The target is a DUF3263 domain-containing protein from Arthrobacter, and the sequence used here may be a single domain of it. The binder is a nanobody, numbered sequentially along its chain and not by an antibody scheme.

Target sequence: MISERDQQRRTCAAFRQTSLSLYELWLRYVGLGGNAGEEEVDAYLYSSLLLPAFERDMLAHAVNEFIAEQPAPPRAPYSGEGRGGS

Starting nanobody: QVQLVESGGGLVQPGGSLRLSCAASGFLDGVISFAWFRQAPGKEREGVSWLFIIDGRTTYVDSVKDRFTISRHNANNTVYLQMNMLKPEDTAIYYCAAIQLLLIGGRREPPKYWGQGTQVTVSS

Co-folded model of the target and the binder:
């Protein structure tokens, strides 16, 4: 079981690696049934406020779902790729 | 106001299946998602699955992923939850919810509407 603070820090770190704006994260979170306002979500992400477990979990779910939607990074090709294209 | 009526609950053996229905009516403008939540005895209500109206995207909590499927029949505004591979820990009252975001995406708590719930009991 992780602590509230550990969940907060790790959720913020994951969010910062995405291209989501705070507003876009908040909208996704609201669509999951989140009850906190945008200002409260902002304060939570930047360590000014703790939220109940439900709210923290819905924010985490929103970030994780966005991450899952992103395309995989391109792979580096081997020297043989494309040669068999006859 | 949004009105939601659930049906399809019942008693089922472990490994069995049920399909829940949620008939939605009333003022549906601004509904951004439909969801299923559940509440087991002595526990807090928890989210289970969501369907987002704009793009039809669905998401699930890990404990039900690959066993439950949320869907919508557009012609009659009915949302379904197909529940397969049911386990005793799925025993709960299941609630349909509609999440509405009207006009203003501001800092106010968005309205949520709930049905009366339908009981699902998984027991041998």
């Amino acid at each position: 079981m992780i602590s509230e603070r550990d969940q907060q820090r790790r959720t913020c770190a994951a969010f910062r690696q995405t291209s989501l704006s705070l507003y876009e994260l908040w909208l996704r979170y609201v669509g999951l049934g989140g009850n906190a306002g945008e200002e409260e979500v902002d304060a939570y992400l930047y360590s000014s406020l703790l939220l109940p477990a439900f709210e923290r979990d819905m924010l985490a779910h929103a970030v994780n779902e966005f991450i899952a939607e992103q395309p995989a990074p391109p792979r580096a090709p081997y020297s043989g790729e494309g040669r068999g294209g006859s | 106001q949004v009105q939601l009526v659930e049906s399809g609950g019942g008693l089922v053996q472990p490994g069995g299946s049920l399909r829940l229905s949620c008939a939605a009516s009333g003022f549906l403008d601004g509904v951004i998602s439909f969801a299923w939540f559940r509440q087991a005895p002595g526990k807090e209500r928890e989210g289970v699955s969501w369907l987002f109206i704009i793009d039809g995207r669905t998401t699930y909590v890990d404990s039900v992923k690959d066993r439950f499927t949320i869907s919508r029949h557009n012609a009659n505004n009915t949302v379904y939850l197909q529940m397969n591979m049911l386990k005793p820990e799925d025993t709960a009252i299941y609630y349909c919810a509609a999440i509405q975001l009207l006009l203003i995406g501001g800092r106010r708590e968005p309205p949520k509407y709930w049905g009366q719930g339908t009981q699902v009991t998984v027991s041998s």

The site is largely helical. On the target, V30, G31, L32 and the loop residue G33 offer nonpolar surface and accessible backbone, F54 and M58 add hydrophobic side chains, and R28, H61, E65 and E69 supply polar and charged groups. Every structure and every effect on binding described here is computed, not measured. Each design is made from and compared with the reference, the best design so far, which is initially the starting nanobody. Substitutions are always in the binder.

I99->T/R108->L/E109->D is predicted to be strongly unfavorable for binding. In the reference, I99 of CDR3 rests against the target's V30 and G33, E109 lies against its N35, and R108 only grazes its W26. The variant cannot be placed reliably on the target, so its new contacts are unknown. Threonine is smaller and more polar than isoleucine and may cover the nonpolar patch less well, although three simultaneous changes leave the cause open.

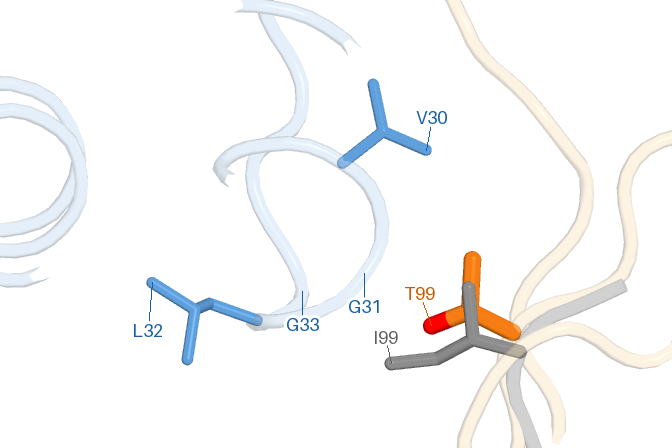
I99->T beside target residues V30, G31, L32 and G33, with the old side chain in gray, the new one in orange and the target's residues in blue. The close-ups each come from a single predicted structure, whose polar contacts are dashed; only those that persist from model to model count as bonds in the text.

With R57->Y/L101->I/E109->L, predicted binding worsens sharply. R57 of CDR2 forms a salt bridge with the target's E69, while sitting near the like charge of its R28. Tyrosine removes that repulsion but cannot keep the ion pair. In CDR3, L101 has only a glancing contact with target L27, and leucine at 109 puts a hydrocarbon where glutamate met the polar N35. No dependable complex emerges, and the lost salt bridge is one plausible reason.

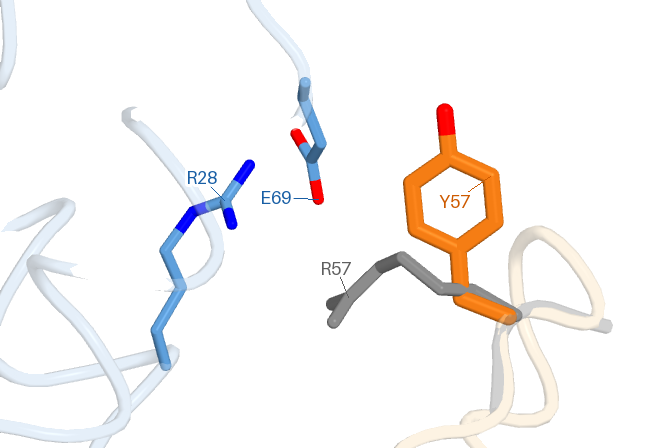
R57->Y near target residues R28 and E69, with the variant overlaid on the reference pose.

Against the reference, I53->T/I104->V/E109->G is expected to win on binding. Neither position 53 in CDR2 nor 104 in CDR3 holds a lasting contact with the target, before or after. At 109, the glutamate that lay against target N35 gives way to a glycine that brushes V30, G34, N35 and A36. Removing a side chain may let CDR3 settle more comfortably, but the contacts show no clear source for the gain. All three substitutions are carried forward in the new reference.

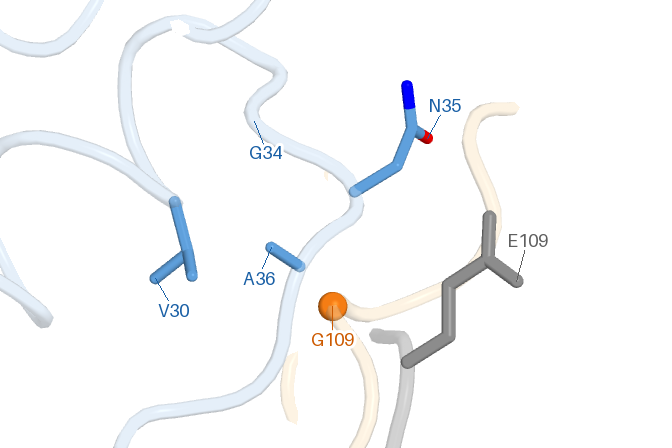
E109->G beside target residues V30, G34, N35 and A36.

Of the reference and the S33->R/F52->L/R107->K variant, the better predicted binder is the reference, by a wide margin. S33 of CDR1 hydrogen bonds to the backbone of target G31, and F52 of CDR2 covers G31 and L32. R107 is peripheral, skimming the target's W26, G37 and E38. The variant finds no convincing position. Arginine may be too long to replace a serine so close to the target backbone, and leucine offers less surface than phenylalanine.

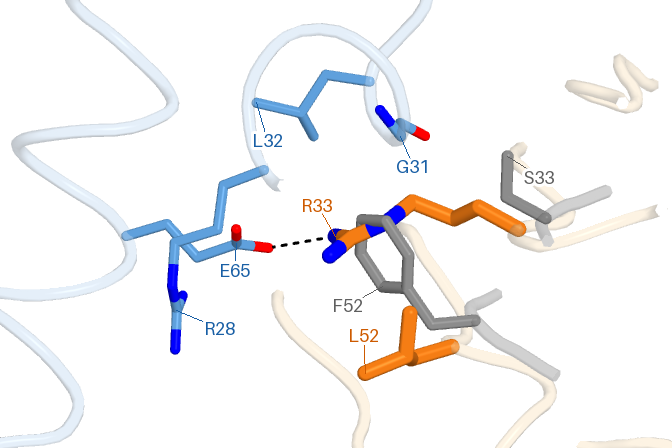
S33->R/F52->L with target residues R28, G31, L32 and E65.

S33->N/F52->R/T59->S is favorable for modelled binding. N33 keeps the hydrogen bond to the backbone of target G31. R52 gives up the phenylalanine's contacts with G31 and L32 and takes over the salt bridge to E69 from R57, along with the proximity to R28. In CDR2, T59 lay against target E65 and hydrogen bonded to H61, whereas S59 hydrogen bonds to both.

Contacts also appear elsewhere. The binder's W50 meets target H61, its framework F37 reaches M58, and its E44 hydrogen bonds to the backbone of F54. These gains suggest that the whole face seats more closely, though no single substitution can claim the credit. This design becomes the reference.

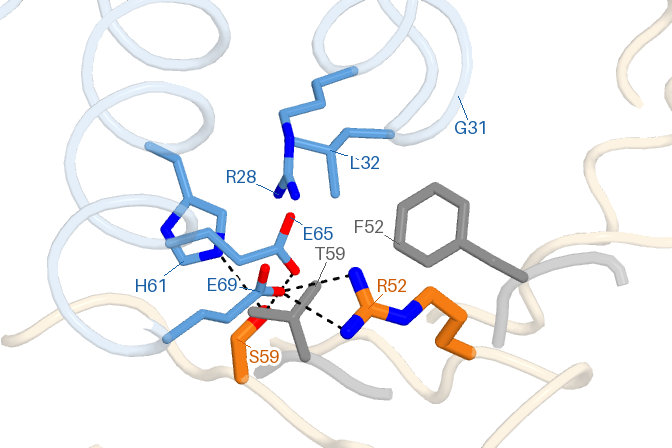
T59->S/F52->R with target residues R28, G31, L32, H61, E65 and E69.

For I32->V/I99->T/G106->N, computed binding falls steeply. I32 of CDR1 lies on the target's G31, and I99 now covers G31 and L32, while G106 has no persistent contact. No reliable binding mode is found. Because glycine has no side chain, a partner must reach all the way to its backbone, and shortening both isoleucines may leave target G31 poorly covered.

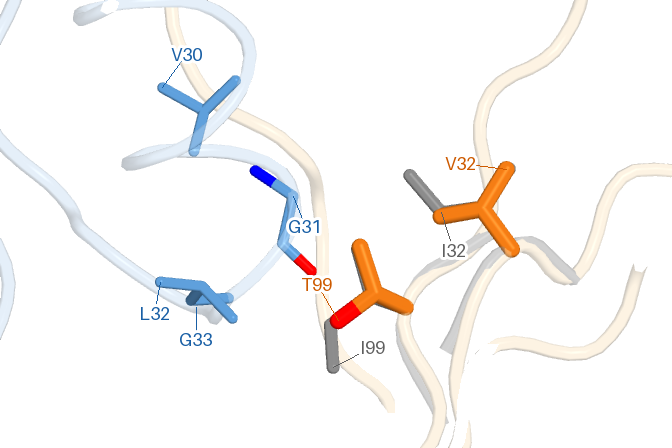
I99->T/I32->V near target residues V30, G31, L32 and G33, with the variant overlaid on the reference pose.

Against the reference, R52->F/S59->T/G109->E is predicted to lose heavily. All three substitutions restore starting residues. They remove the salt bridge from R52 to target E69, add a methyl group beside H61 and E65, and put a charged side chain where G109 skims W26 and V30. The variant has no trustworthy pose, even though the starting nanobody docks with these same three residues. Their value therefore seems to depend on the rest of the binder, which here retains N33, T53 and V104.

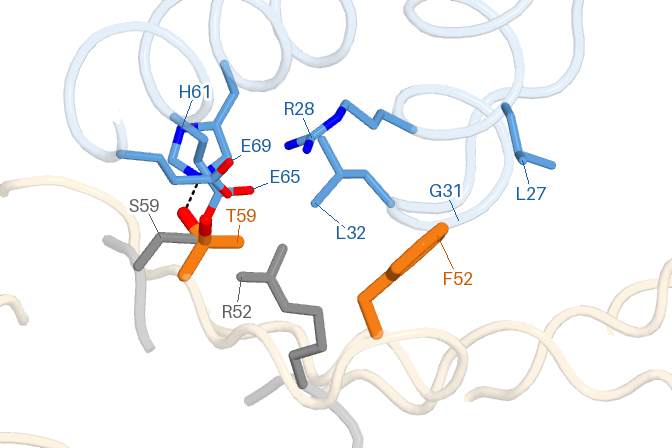
S59->T/R52->F with target residues L27, R28, G31, L32, H61, E65 and E69.

Between the reference and the I99->R/P110->I variant, the prediction strongly favors the reference. I99 covers target G31 and L32, and P110, also in CDR3, sits against V30. The variant's placement is unresolved. Arginine brings a charge to a nonpolar patch, while isoleucine keeps position 110 hydrophobic but lacks the ring with which proline restrains the backbone. Either change could disturb the fit of the loop.

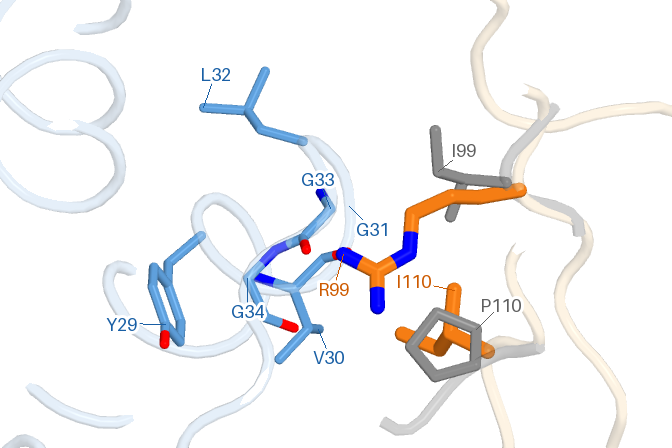
I99->R/P110->I near target residues Y29 through G34, with the variant overlaid on the reference pose.

I32->Q/R52->S/R57->Y is expected to be highly unfavorable for binding. Glutamine replaces the hydrophobic contact of I32 on target G31 with a polar side chain. The other two substitutions remove both arginines near target E69: R52, which forms the salt bridge, and R57, which now only grazes it. No credible complex results, consistent with a need for a positive partner at E69, though the change at 32 may also contribute.

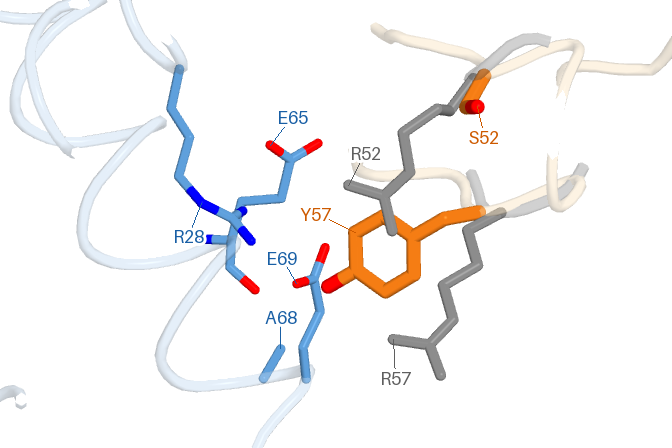
R52->S/R57->Y near target residues R28, E65, A68 and E69, with the variant overlaid on the reference pose.

With S59->T/L103->D/P111->E, modelled binding worsens. T59 keeps the serine's hydrogen bonds to target H61 and E65, and CDR3 positions 103 and 111 stay clear of the target in both designs. The binder's R57 gains contact with E69, but its E44 loses the hydrogen bond to the backbone of F54. The local contacts do not explain the decline. Two added negative charges and the loss of a proline may act indirectly, through the shape of CDR3.

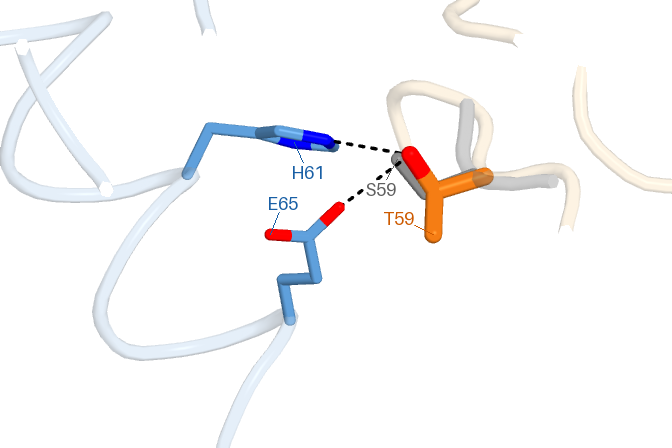
S59->T beside target residues H61 and E65.

Set against the reference, N33->D/G109->K is predicted to lose by a large margin, and it cannot be docked with any certainty. Aspartate is nearly the size of asparagine, but its side chain normally cannot donate a hydrogen bond, which may matter at the backbone of target G31. Lysine adds length and charge where G109 lightly meets the target's W26 and V30.

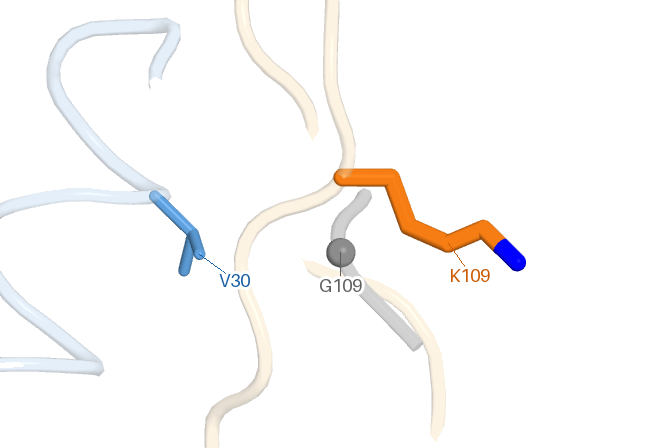
G109->K near target residue V30, with the variant overlaid on the reference pose.

Of the reference and the S59->R/R108->T/P110->L variant, the reference is by far the better computed binder. Arginine at 59 might seem a natural partner for target E65, but serine already bonds to both E65 and H61 at short range, and a long side chain may not fit. The design also gives up the proline against target V30 and the faint contact of R108 with W26. With no settled pose for the variant, these explanations remain tentative.

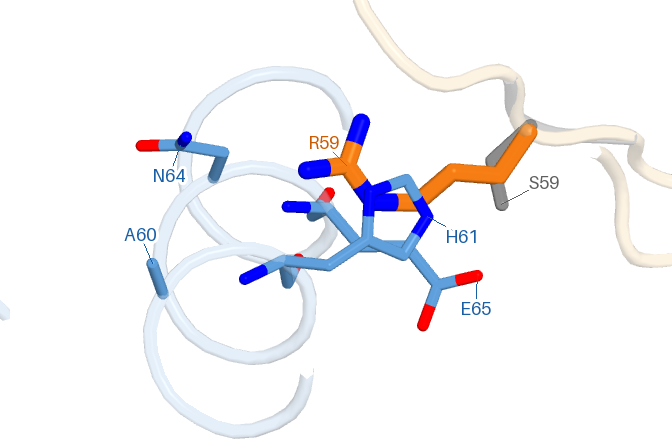
S59->R near target residues A60, H61, N64 and E65, with the variant overlaid on the reference pose.

N33->T/R52->F is unfavorable for predicted binding. T33 preserves the hydrogen bond to the backbone of target G31. F52 leans on L32, and R57 resumes the salt bridge with E69, so that ion pair survives. However, the binder's I32 and I99 both lose contact with G31, with I99 now meeting G33, and W50 parts from M58. The decline plausibly reflects this looser nonpolar fit.

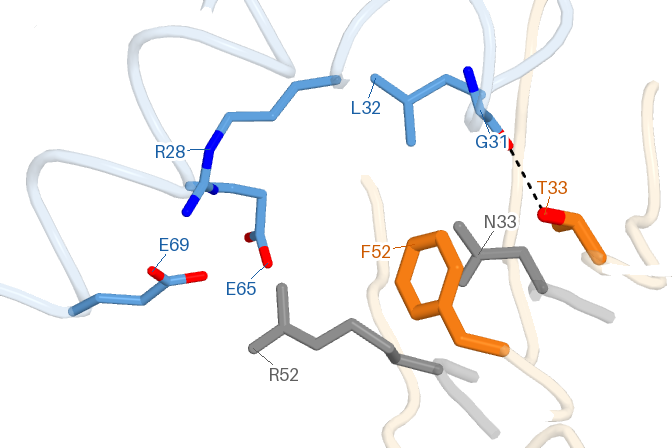
R52->F/N33->T with target residues R28, G31, L32, E65 and E69.

With S59->T/I99->T/K112->R, expected binding worsens greatly, and the nanobody shifts on the target. T59 leaves H61 and E65 to bond with the backbone of L32 and lie against F54 and M58. T99 merely brushes V30, and R112 in CDR3 loses the lysine's contact with G33 and hydrogen bond to N35. The binder's I32 and N33 slip from target G31 to V30, and its F37 leaves F54. Threonine at 59 has been compatible with the original pose, so the shift may owe more to position 99 or 112.

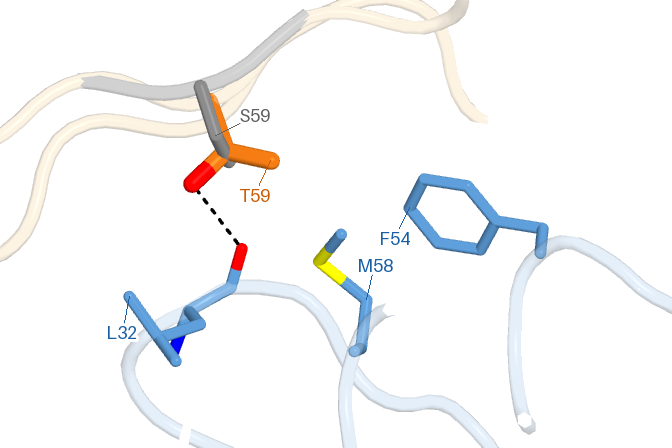
S59->T with target residues L32, F54 and M58, the earlier binder being overlaid on the new pose.

Against the reference, R108->I/K112->T is predicted to win on binding. I108 gives up the arginine's slight contact with target W26. T112 only grazes G33, where lysine lay against it and hydrogen bonded to N35. Both positions lose contact, so these interactions do not account for the improvement. Removing two long, positive side chains may suit the conformation of CDR3, and the bond to N35 appears dispensable. This design is the new reference.

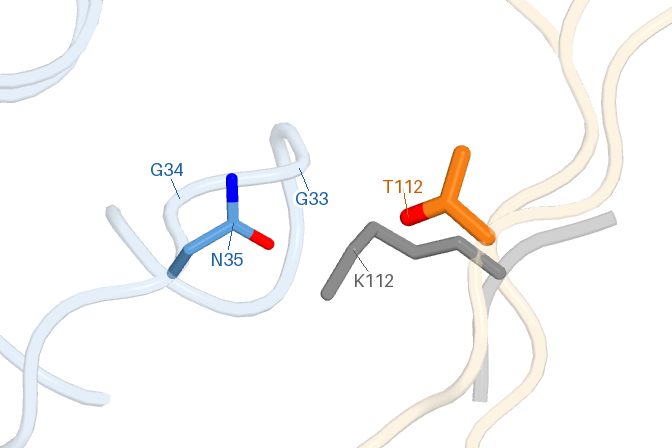
K112->T beside target residues G33, G34 and N35.

Of the reference and the N33->Q/I99->L/P110->F variant, the far better predicted binder is the reference. Glutamine lengthens the side chain that bonds to target G31, leucine moves the branch point of the residue covering G31 and L32, and phenylalanine puts a bulky ring against V30. Each keeps the broad polar or nonpolar character of its position, yet no well-defined complex forms. Shape probably matters here as much as polarity.

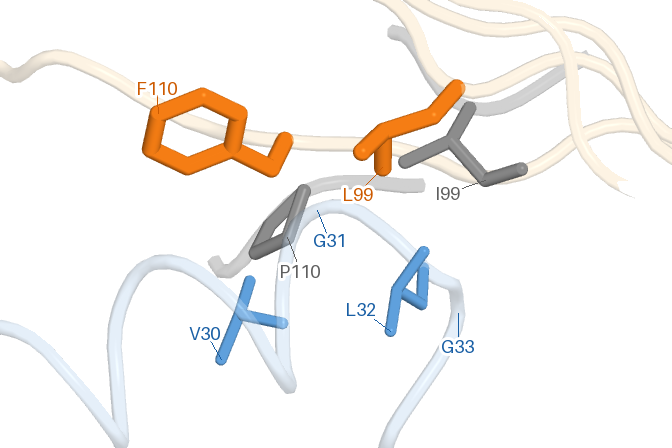
N33->Q is not the focus of this view of I99->L/P110->F near target residues V30 through G33, with the variant overlaid on the reference pose.

The best design overall carries S33->N/F52->R/I53->T/T59->S/I104->V/R108->I/E109->G/K112->T. It is predicted to bind far better than the starting nanobody, although confidence in its modelled interface is only moderate.

Final nanobody: QVQLVESGGGLVQPGGSLRLSCAASGFLDGVINFAWFRQAPGKEREGVSWLRTIDGRTSYVDSVKDRFTISRHNANNTVYLQMNMLKPEDTAIYYCAAIQLLLVGGRIGPPTYWGQGTQVTVSS

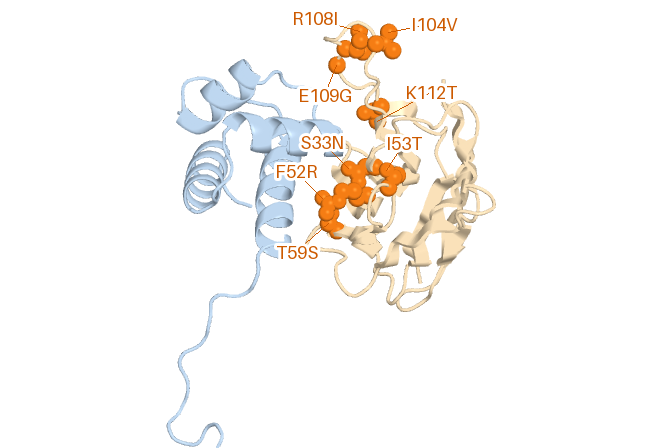
The whole final complex, with the target in pale blue, the binder in pale orange and the side chains that differ from the start as orange spheres.

The predictions favor a binder that fits closely over the target's V30, G31 and L32. I32, I99 and P110 provide the nonpolar cover, and a compact hydrogen bond donor at 33, asparagine in the best design, meets the backbone of G31. Every design that replaces one of those three nonpolar residues fares much worse, though always alongside other substitutions. W50 bonds to the backbone of target L32 and contacts L32, M58 and H61. From the framework, F37 covers F54 and M58, R45 lies against F54, and E44 bonds to its backbone.

On the polar side, the predictions favor a small hydroxyl side chain at 59 for target H61 and E65, and arginine for E69 despite the nearby R28. In the best design, both R52 and R57 form that salt bridge. At the CDR3 margin, glycine at 109 and uncharged residues at 108 and 112 accompany predicted gains. The changes to avoid, on this evidence, are long or charged side chains at 33 and 59, reshaping 99 or 110, and leaving the target's E69 without a positive partner.